Scientist: How does this nanobody sit on its target, a NUMOD4 domain-containing protein from Cytophagales?

Target: MAKKVSFMHLVDRVWDIQGFPNYFFGHDKQLYRFDSRGQVKINKRVVIGTTQGYVLKRKFYSLSQLRPLLRRSSSCEQPIIDHPADS

Starting design: QVQLVESGGGMVQPGGSLRLSCAASGFTVRDYLMSWVRRAPGKGPEWVSVISARRGVTSYADSVEGRFTISRDNAKNTLYLQMNSLKPEDTALYYCARDEGRTPLENRAYWGQGTQVTVSS

In silico complex, binder last:
Amino acid sequence: MAKKVSFMHLVDRVWDIQGFPNYFFGHDKQLYRFDSRGQVKINKRVVIGTTQGYVLKRKFYSLSQLRPLLRRSSSCEQPIIDHPADS
Amino acid sequence: QVQLVESGGGMVQPGGSLRLSCAASGFTVRDYLMSWVRRAPGKGPEWVSVISARRGVTSYADSVEGRFTISRDNAKNTLYLQMNSLKPEDTALYYCARDEGRTPLENRAYWGQGTQVTVSS
């Protein structure tokens, strides 16, 4: 019998994005967002033509556009991407 | 001067285990985001695992999660990759990397020389 066990999955919030409070870059340099239920979802980098960037609030932003908006997070919060039944 | 020296590679049969080491000098491993990256023959670099600066939060590629464990020994200033249940597709040159980016948007790293892992029967 296969048994799936989900544990608390921590993502360190390292960088915030000015103007996008529901988005942050984690310790792994991945972009994350909070959904409407407060759960953290990965927001994968996309490429349009030769331009890399991300979609935030349904609009594409290039790396050049995002770079000046980055701020080191002052939050001590470790967002949890785990299932409540595992805590 | 910053140095990263990987070791612990070798030949092993499928199902076997290896422990890779990355001895660091010229900087404190705990203060940097550190990762393992591998390059299989004829393929581009593939991220394997990462451990965060200070807090030591780990992440793994789907292909190795549950089989590989990244860790560090701050007293020895050394990064490790414990590889269990090895498969032929894990055959690659394994690199230790120190993140050089000032932001998460940059894809720059200081690399070691790499250590070869060969999994074959």
């Amino acid at each position: 019998m296969a048994k799936k066990v989900s544990f608390m999955h921590l993502v360190d919030r390292v960088w915030d994005i000015q103007g996008f409070p529901n988005y942050f870059f984690g310790h792994d340099k991945q972009l994350y967002r909070f959904d409407s239920r407060g759960q953290v979802k990965i927001n994968k980098r996309v490429v349009i033509g030769t331009t890399q960037g991300y979609v935030l609030k349904r609009k594409f932003y290039s790396l050049s556009q995002l770079r000046p908006l980055l701020r080191r997070s002052s939050s001590c919060e470790q967002p949890i991407i785990d299932h409540p039944a595992d805590s | 001067q910053v140095q990263l020296v990987e070791s612990g590679g070798g030949m092993v049969q499928p199902g076997g285990s290896l422990r890779l080491s990355c001895a660091a000098s010229g900087f404190t491993v705990r203060d940097y985001l550190m990762s393992w990256v591998r390059r299989a023959p004829g393929k581009g670099p593939e991220w394997v695992s990462v451990i965060s600066a200070r807090r030591g939060v780990t992440s793994y590629a789907d292909s190795v999660e549950g089989r590989f464990t990244i860790s560090r020994d701050n007293a020895k200033n050394t990064l490790y990759l414990q590889m269990n249940s090895l498969k032929p597709e894990d055959t690659a040159l394994y690199y230790c990397a120190r993140d050089e980016g000032r932001t998460p948007l940059e894809n720059r790293a200081y690399w070691g020389q790499g250590t070869q892992v060969t999994v074959s029967s």

Colleague: The structures and binding effects here are all a prediction model's estimates, and none is measured. Numbering runs sequentially along each chain, without an antibody scheme. The binder's CDR2 loop lies against target L10, D12, H27, D28 and Q78. Its CDR3 loop meets target K29 and a largely hydrophobic surface formed by W15, F25, L63, L66, R67 and L70. This design is our parent sequence until a variant outranks it.

Scientist: Binder S52 rests on target H27, which T58 only grazes. If we introduce S52F and T58S, should we expect an improvement?

Colleague: No, expect a decline. The variant has no reliable predicted pose. Phenylalanine may be too bulky beside target H27, though the two mutations aren't separated.

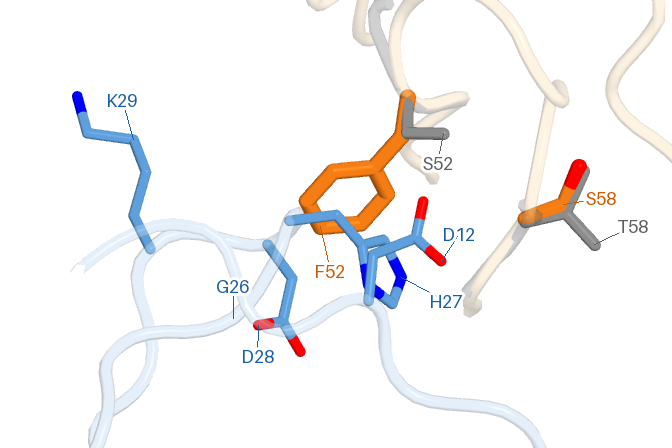
S52F and T58S overlaid on the parent's pose near target D12, H27 and D28, with old side chains gray, new ones orange and target residues blue. Throughout, dashed lines are the polar contacts of just the one model drawn; the text goes by what most predictions agree on, which may be fewer bonds.

Scientist: Binder V57 touches target L10, D12 and H27, while P104 nestles against target W15, F25, K29 and L70. I wonder whether V57R with P104E makes a weaker binder.

Colleague: Yes, a weaker one is predicted, with no dependable placement. Both mutations put a charge where a compact nonpolar residue fits, so either could be responsible.

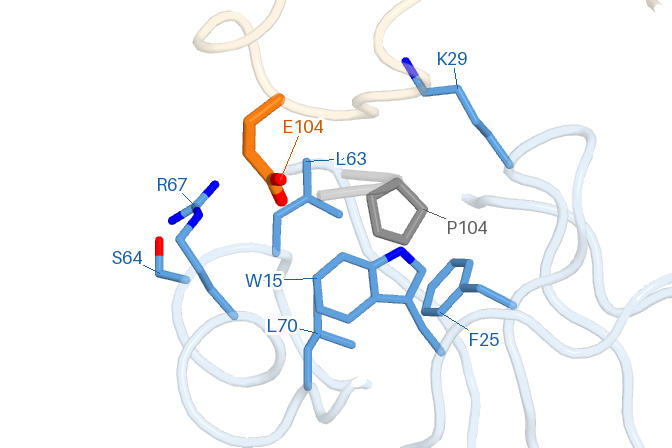
P104E overlaid on the parent's pose near target W15, F25, K29 and L70.

Scientist: I need a binder at least as good as the parent sequence. Does V57A with P104N, at those same contacts, clear that bar?

Colleague: No, it is predicted to fall short, and its pose is uncertain. Alanine offers less surface and asparagine is polar, so lost hydrophobic contact may matter even without added charge.

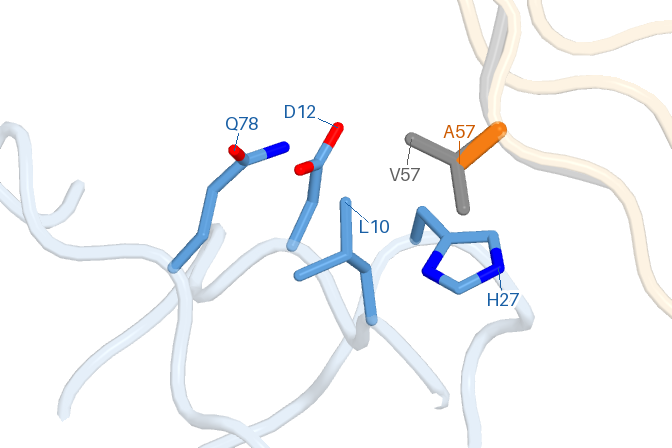
V57A overlaid on the parent's pose near target L10, D12 and H27.

Scientist: In CDR1, L33 just brushes target H27 and D28. Is the binder worse after L33Q?

Colleague: Yes, it is expected to bind worse, and no clear pose emerges. Leucine's faint contacts don't readily explain that.

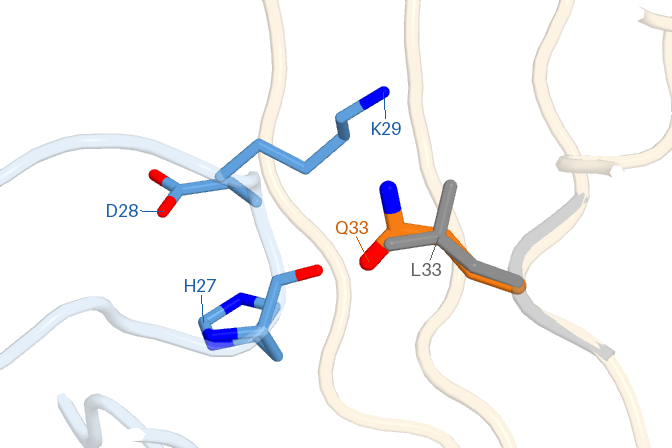
L33Q overlaid on the parent's pose near target H27, D28 and K29.

Scientist: Binder S59 hydrogen-bonds to target H27. Does S59T strengthen or weaken the complex?

Colleague: Neither, by the prediction, so we keep serine. Threonine also has a hydroxyl, preserves the bond and touches target D28. The pose shifts, bringing binder L33 against target K29 and the V57 backbone into a hydrogen bond with target H27, without evident net benefit.

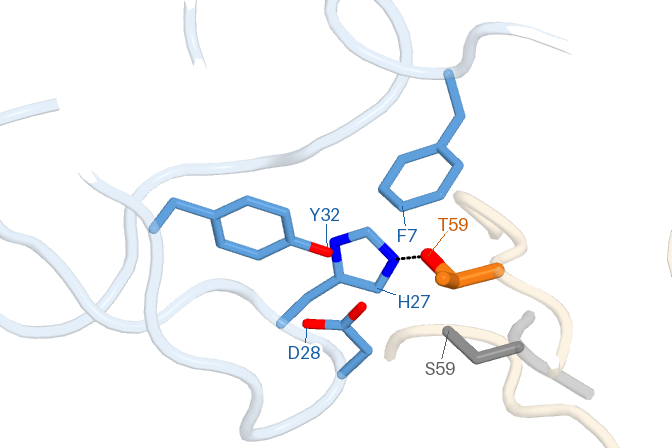
S59T beside target F7, H27 and D28.

Scientist: Binder R55 forms a salt bridge with target D12 and touches Q78. With R55N, is binding tightened or loosened?

Colleague: Loosened, by the look of the prediction, which leaves the placement unresolved. Short, neutral asparagine probably can't replace arginine's interaction with that aspartate.

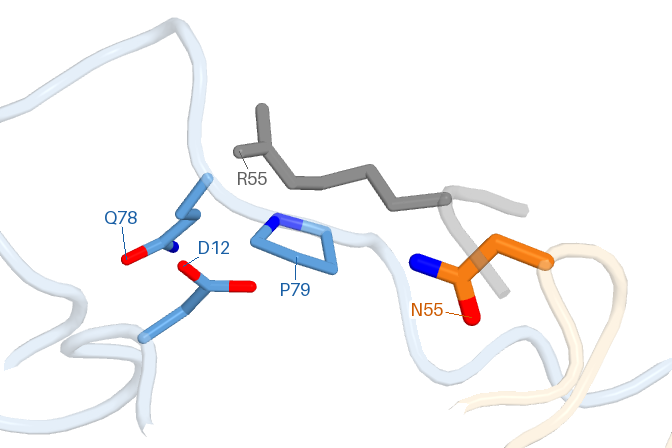
R55N with target D12, Q78 and P79.

Scientist: Binder V50 leans on target D28, and S52 on target H27. Should we expect V50T with S52T to improve things?

Colleague: No, expect a decline, with no trustworthy pose. Added polarity at 50 or branching at 52 could disturb the fit, but this pair can't tell us which.

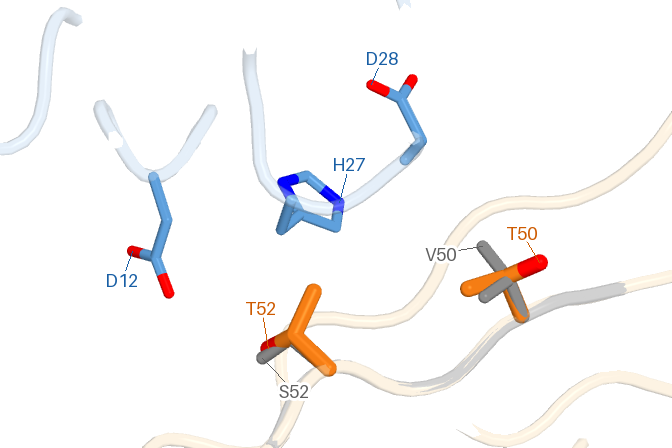
V50T and S52T overlaid on the parent's pose near target D12, H27 and D28.

Scientist: Binder D99 makes a salt bridge to target K29, and T103 touches target L70. Can you tell me whether D99W with T103I makes a weaker binder?

Colleague: Yes, weaker as modelled, and it isn't placed reliably. Tryptophan gives up the charge that pairs with the lysine, a plausible cost, although isoleucine may contribute.

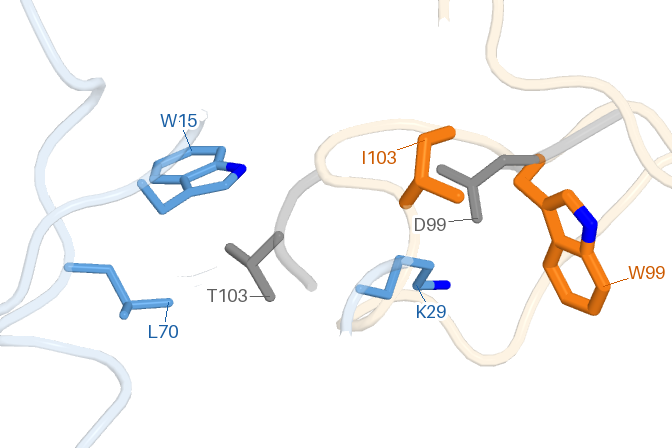
D99W and T103I overlaid on the parent's pose near target W15, K29 and L70.

Scientist: Binder L33 skims target H27 and D28, and E106 makes a backbone hydrogen bond with target K29. Is L33N with E106S at least as good as the parent sequence?

Colleague: No, its predicted binding falls short, with the pose in doubt. Serine could in principle keep a backbone bond. Given L33Q, I suspect the polar amide at 33, but can't clear E106S.

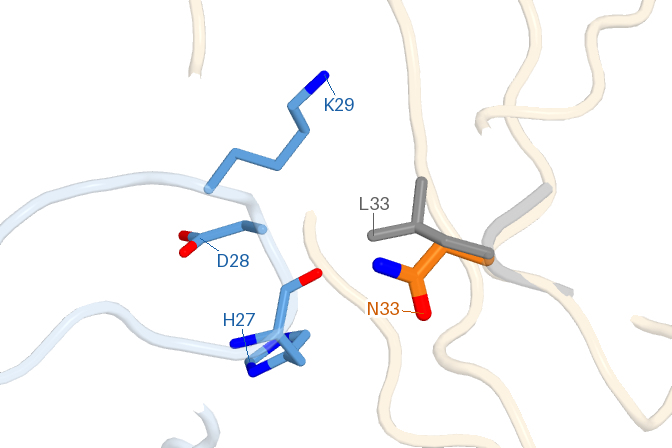
L33N overlaid on the parent's pose near target H27, D28 and K29.

Scientist: Back to binder R55, the partner of target D12. Is the binder worse after R55E?

Colleague: Yes, it is predicted to bind worse. There is no firm pose to inspect, but reversing the charge probably turns attraction to the aspartate into repulsion.

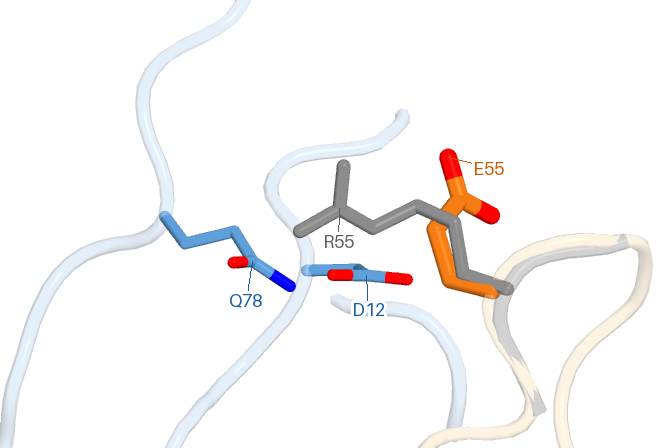
R55E overlaid on the parent's pose near target D12 and Q78.

Scientist: Binder V50 contacts target D28, while R102 hardly reaches target W15. Does V50H with R102Y strengthen or weaken the complex?

Colleague: It weakens the modelled complex and leaves its arrangement uncertain. Histidine may crowd the space valine fills, though the effect of replacing arginine isn't isolated.

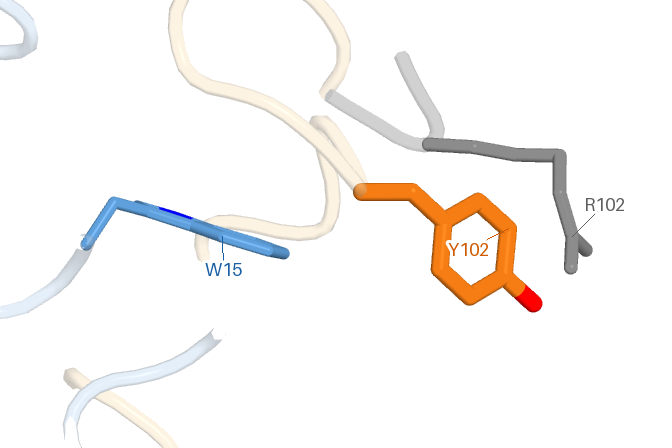
R102Y with target W15.

Scientist: With S52L alone, replacing the serine against target H27, is binding tightened or loosened?

Colleague: Loosened, the prediction suggests, without a convincing pose. Phenylalanine, threonine and leucine here all appear in poorer variants, so I infer that position 52 has little spare room.

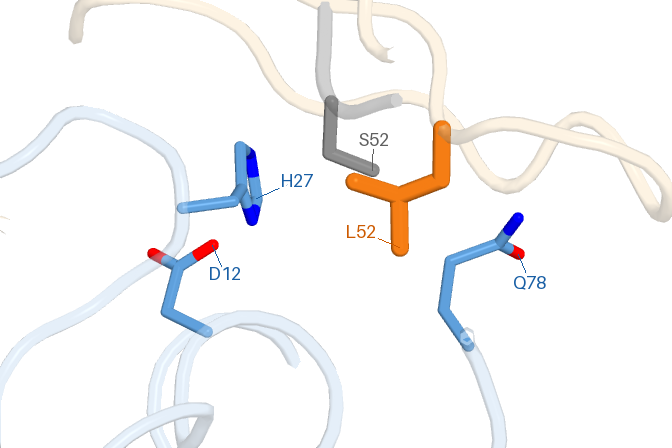
S52L with target D12, H27 and Q78.

Scientist: Binder P104 sits against target W15, F25, K29 and L70, and L105 against target F25, L63, L66, R67 and L70. If we introduce P104E and L105I, should the binder improve?

Colleague: No, expect a decline, and the binder finds no assured position. Glutamate probably suits this greasy surface poorly, but isoleucine's different branching could also hurt.

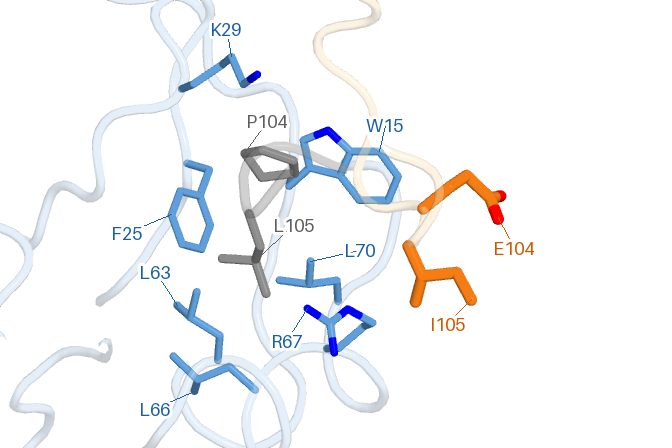
P104E and L105I overlaid on the parent's pose near target W15, F25, L63, L66 and L70.

Scientist: I wonder whether L105F alone, replacing the leucine in that same hydrophobic patch, makes a weaker binder.

Colleague: Not weaker; it is predicted to be far stronger, in fact, and becomes the parent sequence. F105 touches the same target residues, and its larger aromatic ring probably fills the patch more completely. The pose shifts too: binder S52 now touches and hydrogen-bonds to target D12, while D99 loses its close packing against target K29.

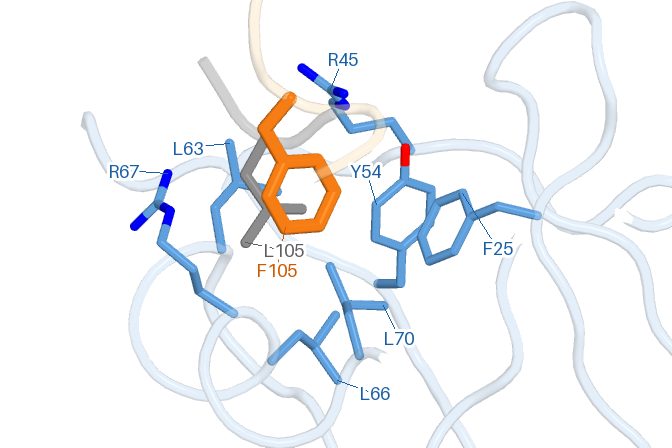
L105F among target F25, L63, L66, R67 and L70.

Scientist: In this parent, binder Y32 has no steady target contact, and R55 still pairs with target D12. Does Y32A with R55Q at least match it?

Colleague: No, it is expected to fall short. A32 makes no steady contact either, and Q55 touches target D12 and Q78 without the salt bridge. That loss is a likely cost, although removing the tyrosine could affect CDR1 indirectly.

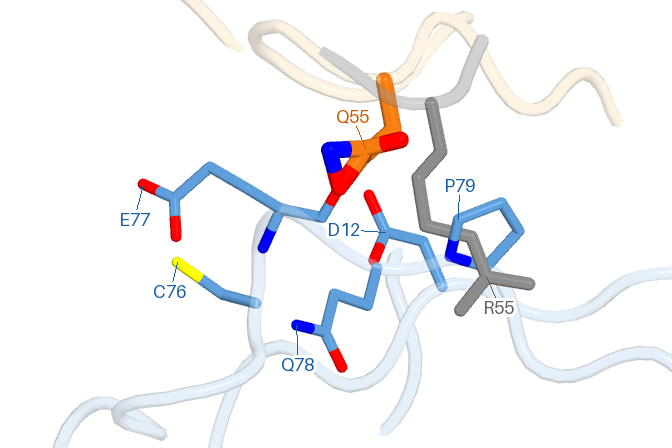
R55Q near target D12, E77 and Q78.

Scientist: Binder L33 now rests against target H27. Is the binder worse after L33Y?

Colleague: Yes, far worse in the prediction. Tyrosine reaches target V14 as well as H27, but the pose moves and binder S59 loses its hydrogen bond to target H27. The larger ring may push the binder out of register.

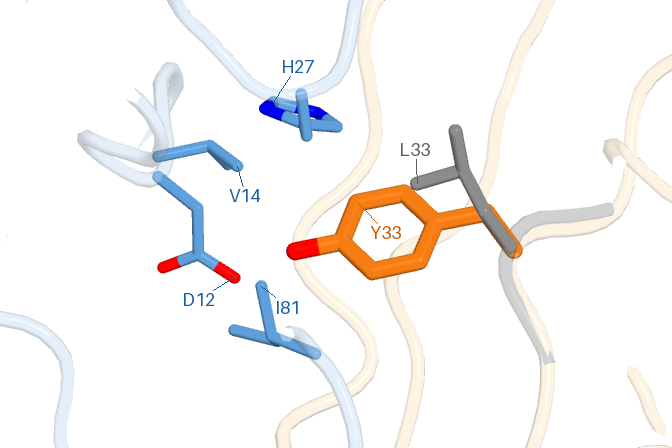
L33Y near target D12, V14 and H27, with the parent overlaid on the variant's pose.

Scientist: Binder V57 lies against target L10, V11, D12 and H27. Does V57N strengthen or weaken the complex?

Colleague: It weakens it, as computed. Asparagine still touches target L10 and D12 and adds a hydrogen bond to D12, but loses V11 and H27. The new bond apparently doesn't repay the lost nonpolar contact.

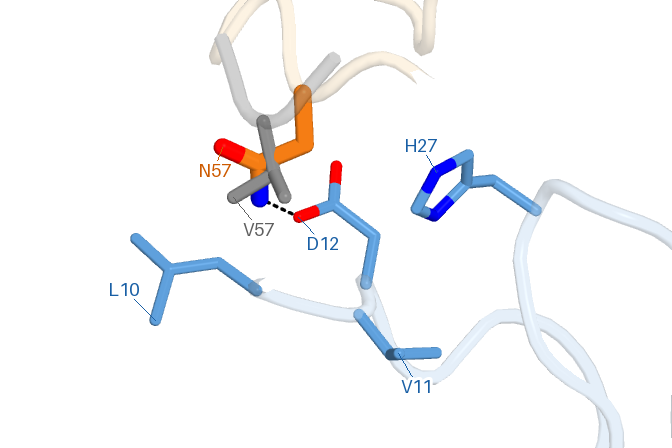
V57N with target L10, V11, D12 and H27.

Scientist: In CDR3, G101 only brushes target W15 and R72, and A109 has no steady contact. With G101A and A109Y, is binding tightened or loosened?

Colleague: Greatly tightened, by the look of the prediction, so both join L105F in the parent sequence. A101 makes a backbone hydrogen bond with target R72, while Y109 merely grazes target K29. Elsewhere, binder Y32 meets target Q78, L33 forms a backbone hydrogen bond with that glutamine, and R54 meets target E77. Alanine may stiffen the loop, or tyrosine may brace it; neither can take the credit alone.

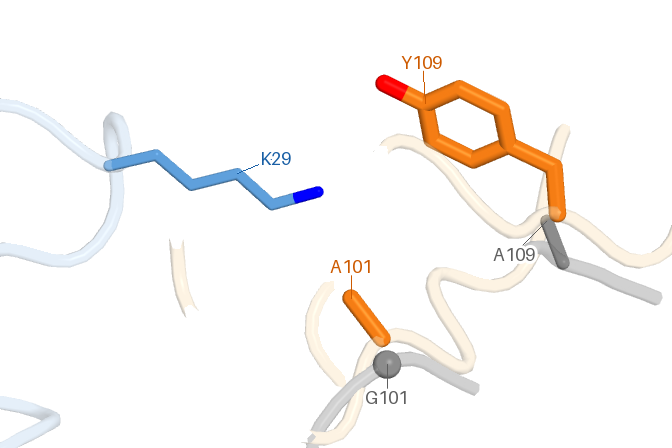
G101A and A109Y with target K29.

Scientist: Binder R55 retains its salt bridge to target D12, and T58 lightly touches target H27. If we introduce R55H and T58D, should we expect an improvement?

Colleague: No, expect no meaningful change, so neither is kept. H55 hydrogen-bonds to target D12 and touches S75, while D58 only skims target L10 and H27. Histidine's contacts may make up for the salt bridge, though T58D could also play a part.

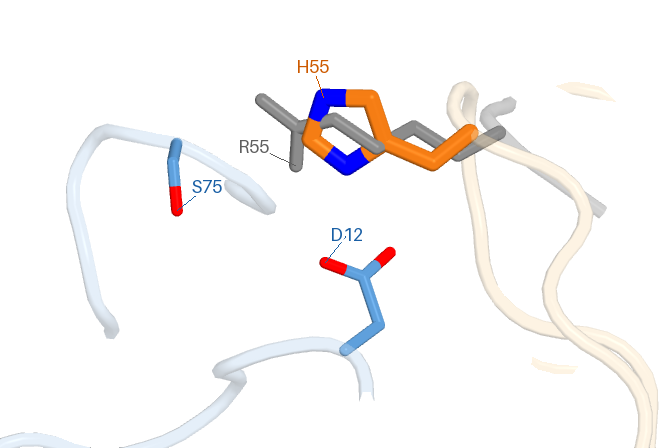
R55H beside target D12 and S75.

Scientist: Which design comes out best overall?

Colleague: The one carrying L105F, G101A and A109Y. It is predicted to bind far better than the start, with a confidently modelled interface.

Its sequence is: QVQLVESGGGMVQPGGSLRLSCAASGFTVRDYLMSWVRRAPGKGPEWVSVISARRGVTSYADSVEGRFTISRDNAKNTLYLQMNSLKPEDTALYYCARDEARTPFENRYYWGQGTQVTVSS

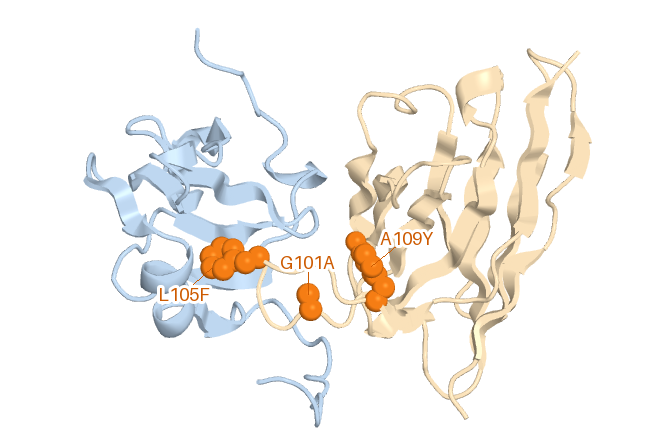
The whole final complex, with the target pale blue, the binder pale orange and the side chains from G101A, L105F and A109Y as orange spheres.

Scientist: So what does this target want from a binder?

Colleague: The predictions favor a hydrophobic CDR3 anchor: proline at 104 against target W15 and F25, and phenylalanine at 105 among target F25, L63, L66, R67 and L70. They favor A101 and Y109 as a pair. Complementary charges surround that anchor in the final model, with binder D99 pairing with target K29, and binder R54, R102 and R108 with target E77, D82 and D86 respectively, though no variant isolates those bridges.

In CDR2, they favor a small serine at 52, a compact nonpolar valine at 57, and serine or threonine at 59 to hydrogen-bond with target H27. Position 55 should bond to target D12, through arginine or perhaps histidine. In CDR1, leucine at 33 fares better than glutamine or tyrosine.

The predictions discourage bulk at 52, an amide at 57, and asparagine or a negative charge at 55. Polar replacements for binder P104 or V50 also look risky, although they appear only alongside other mutations.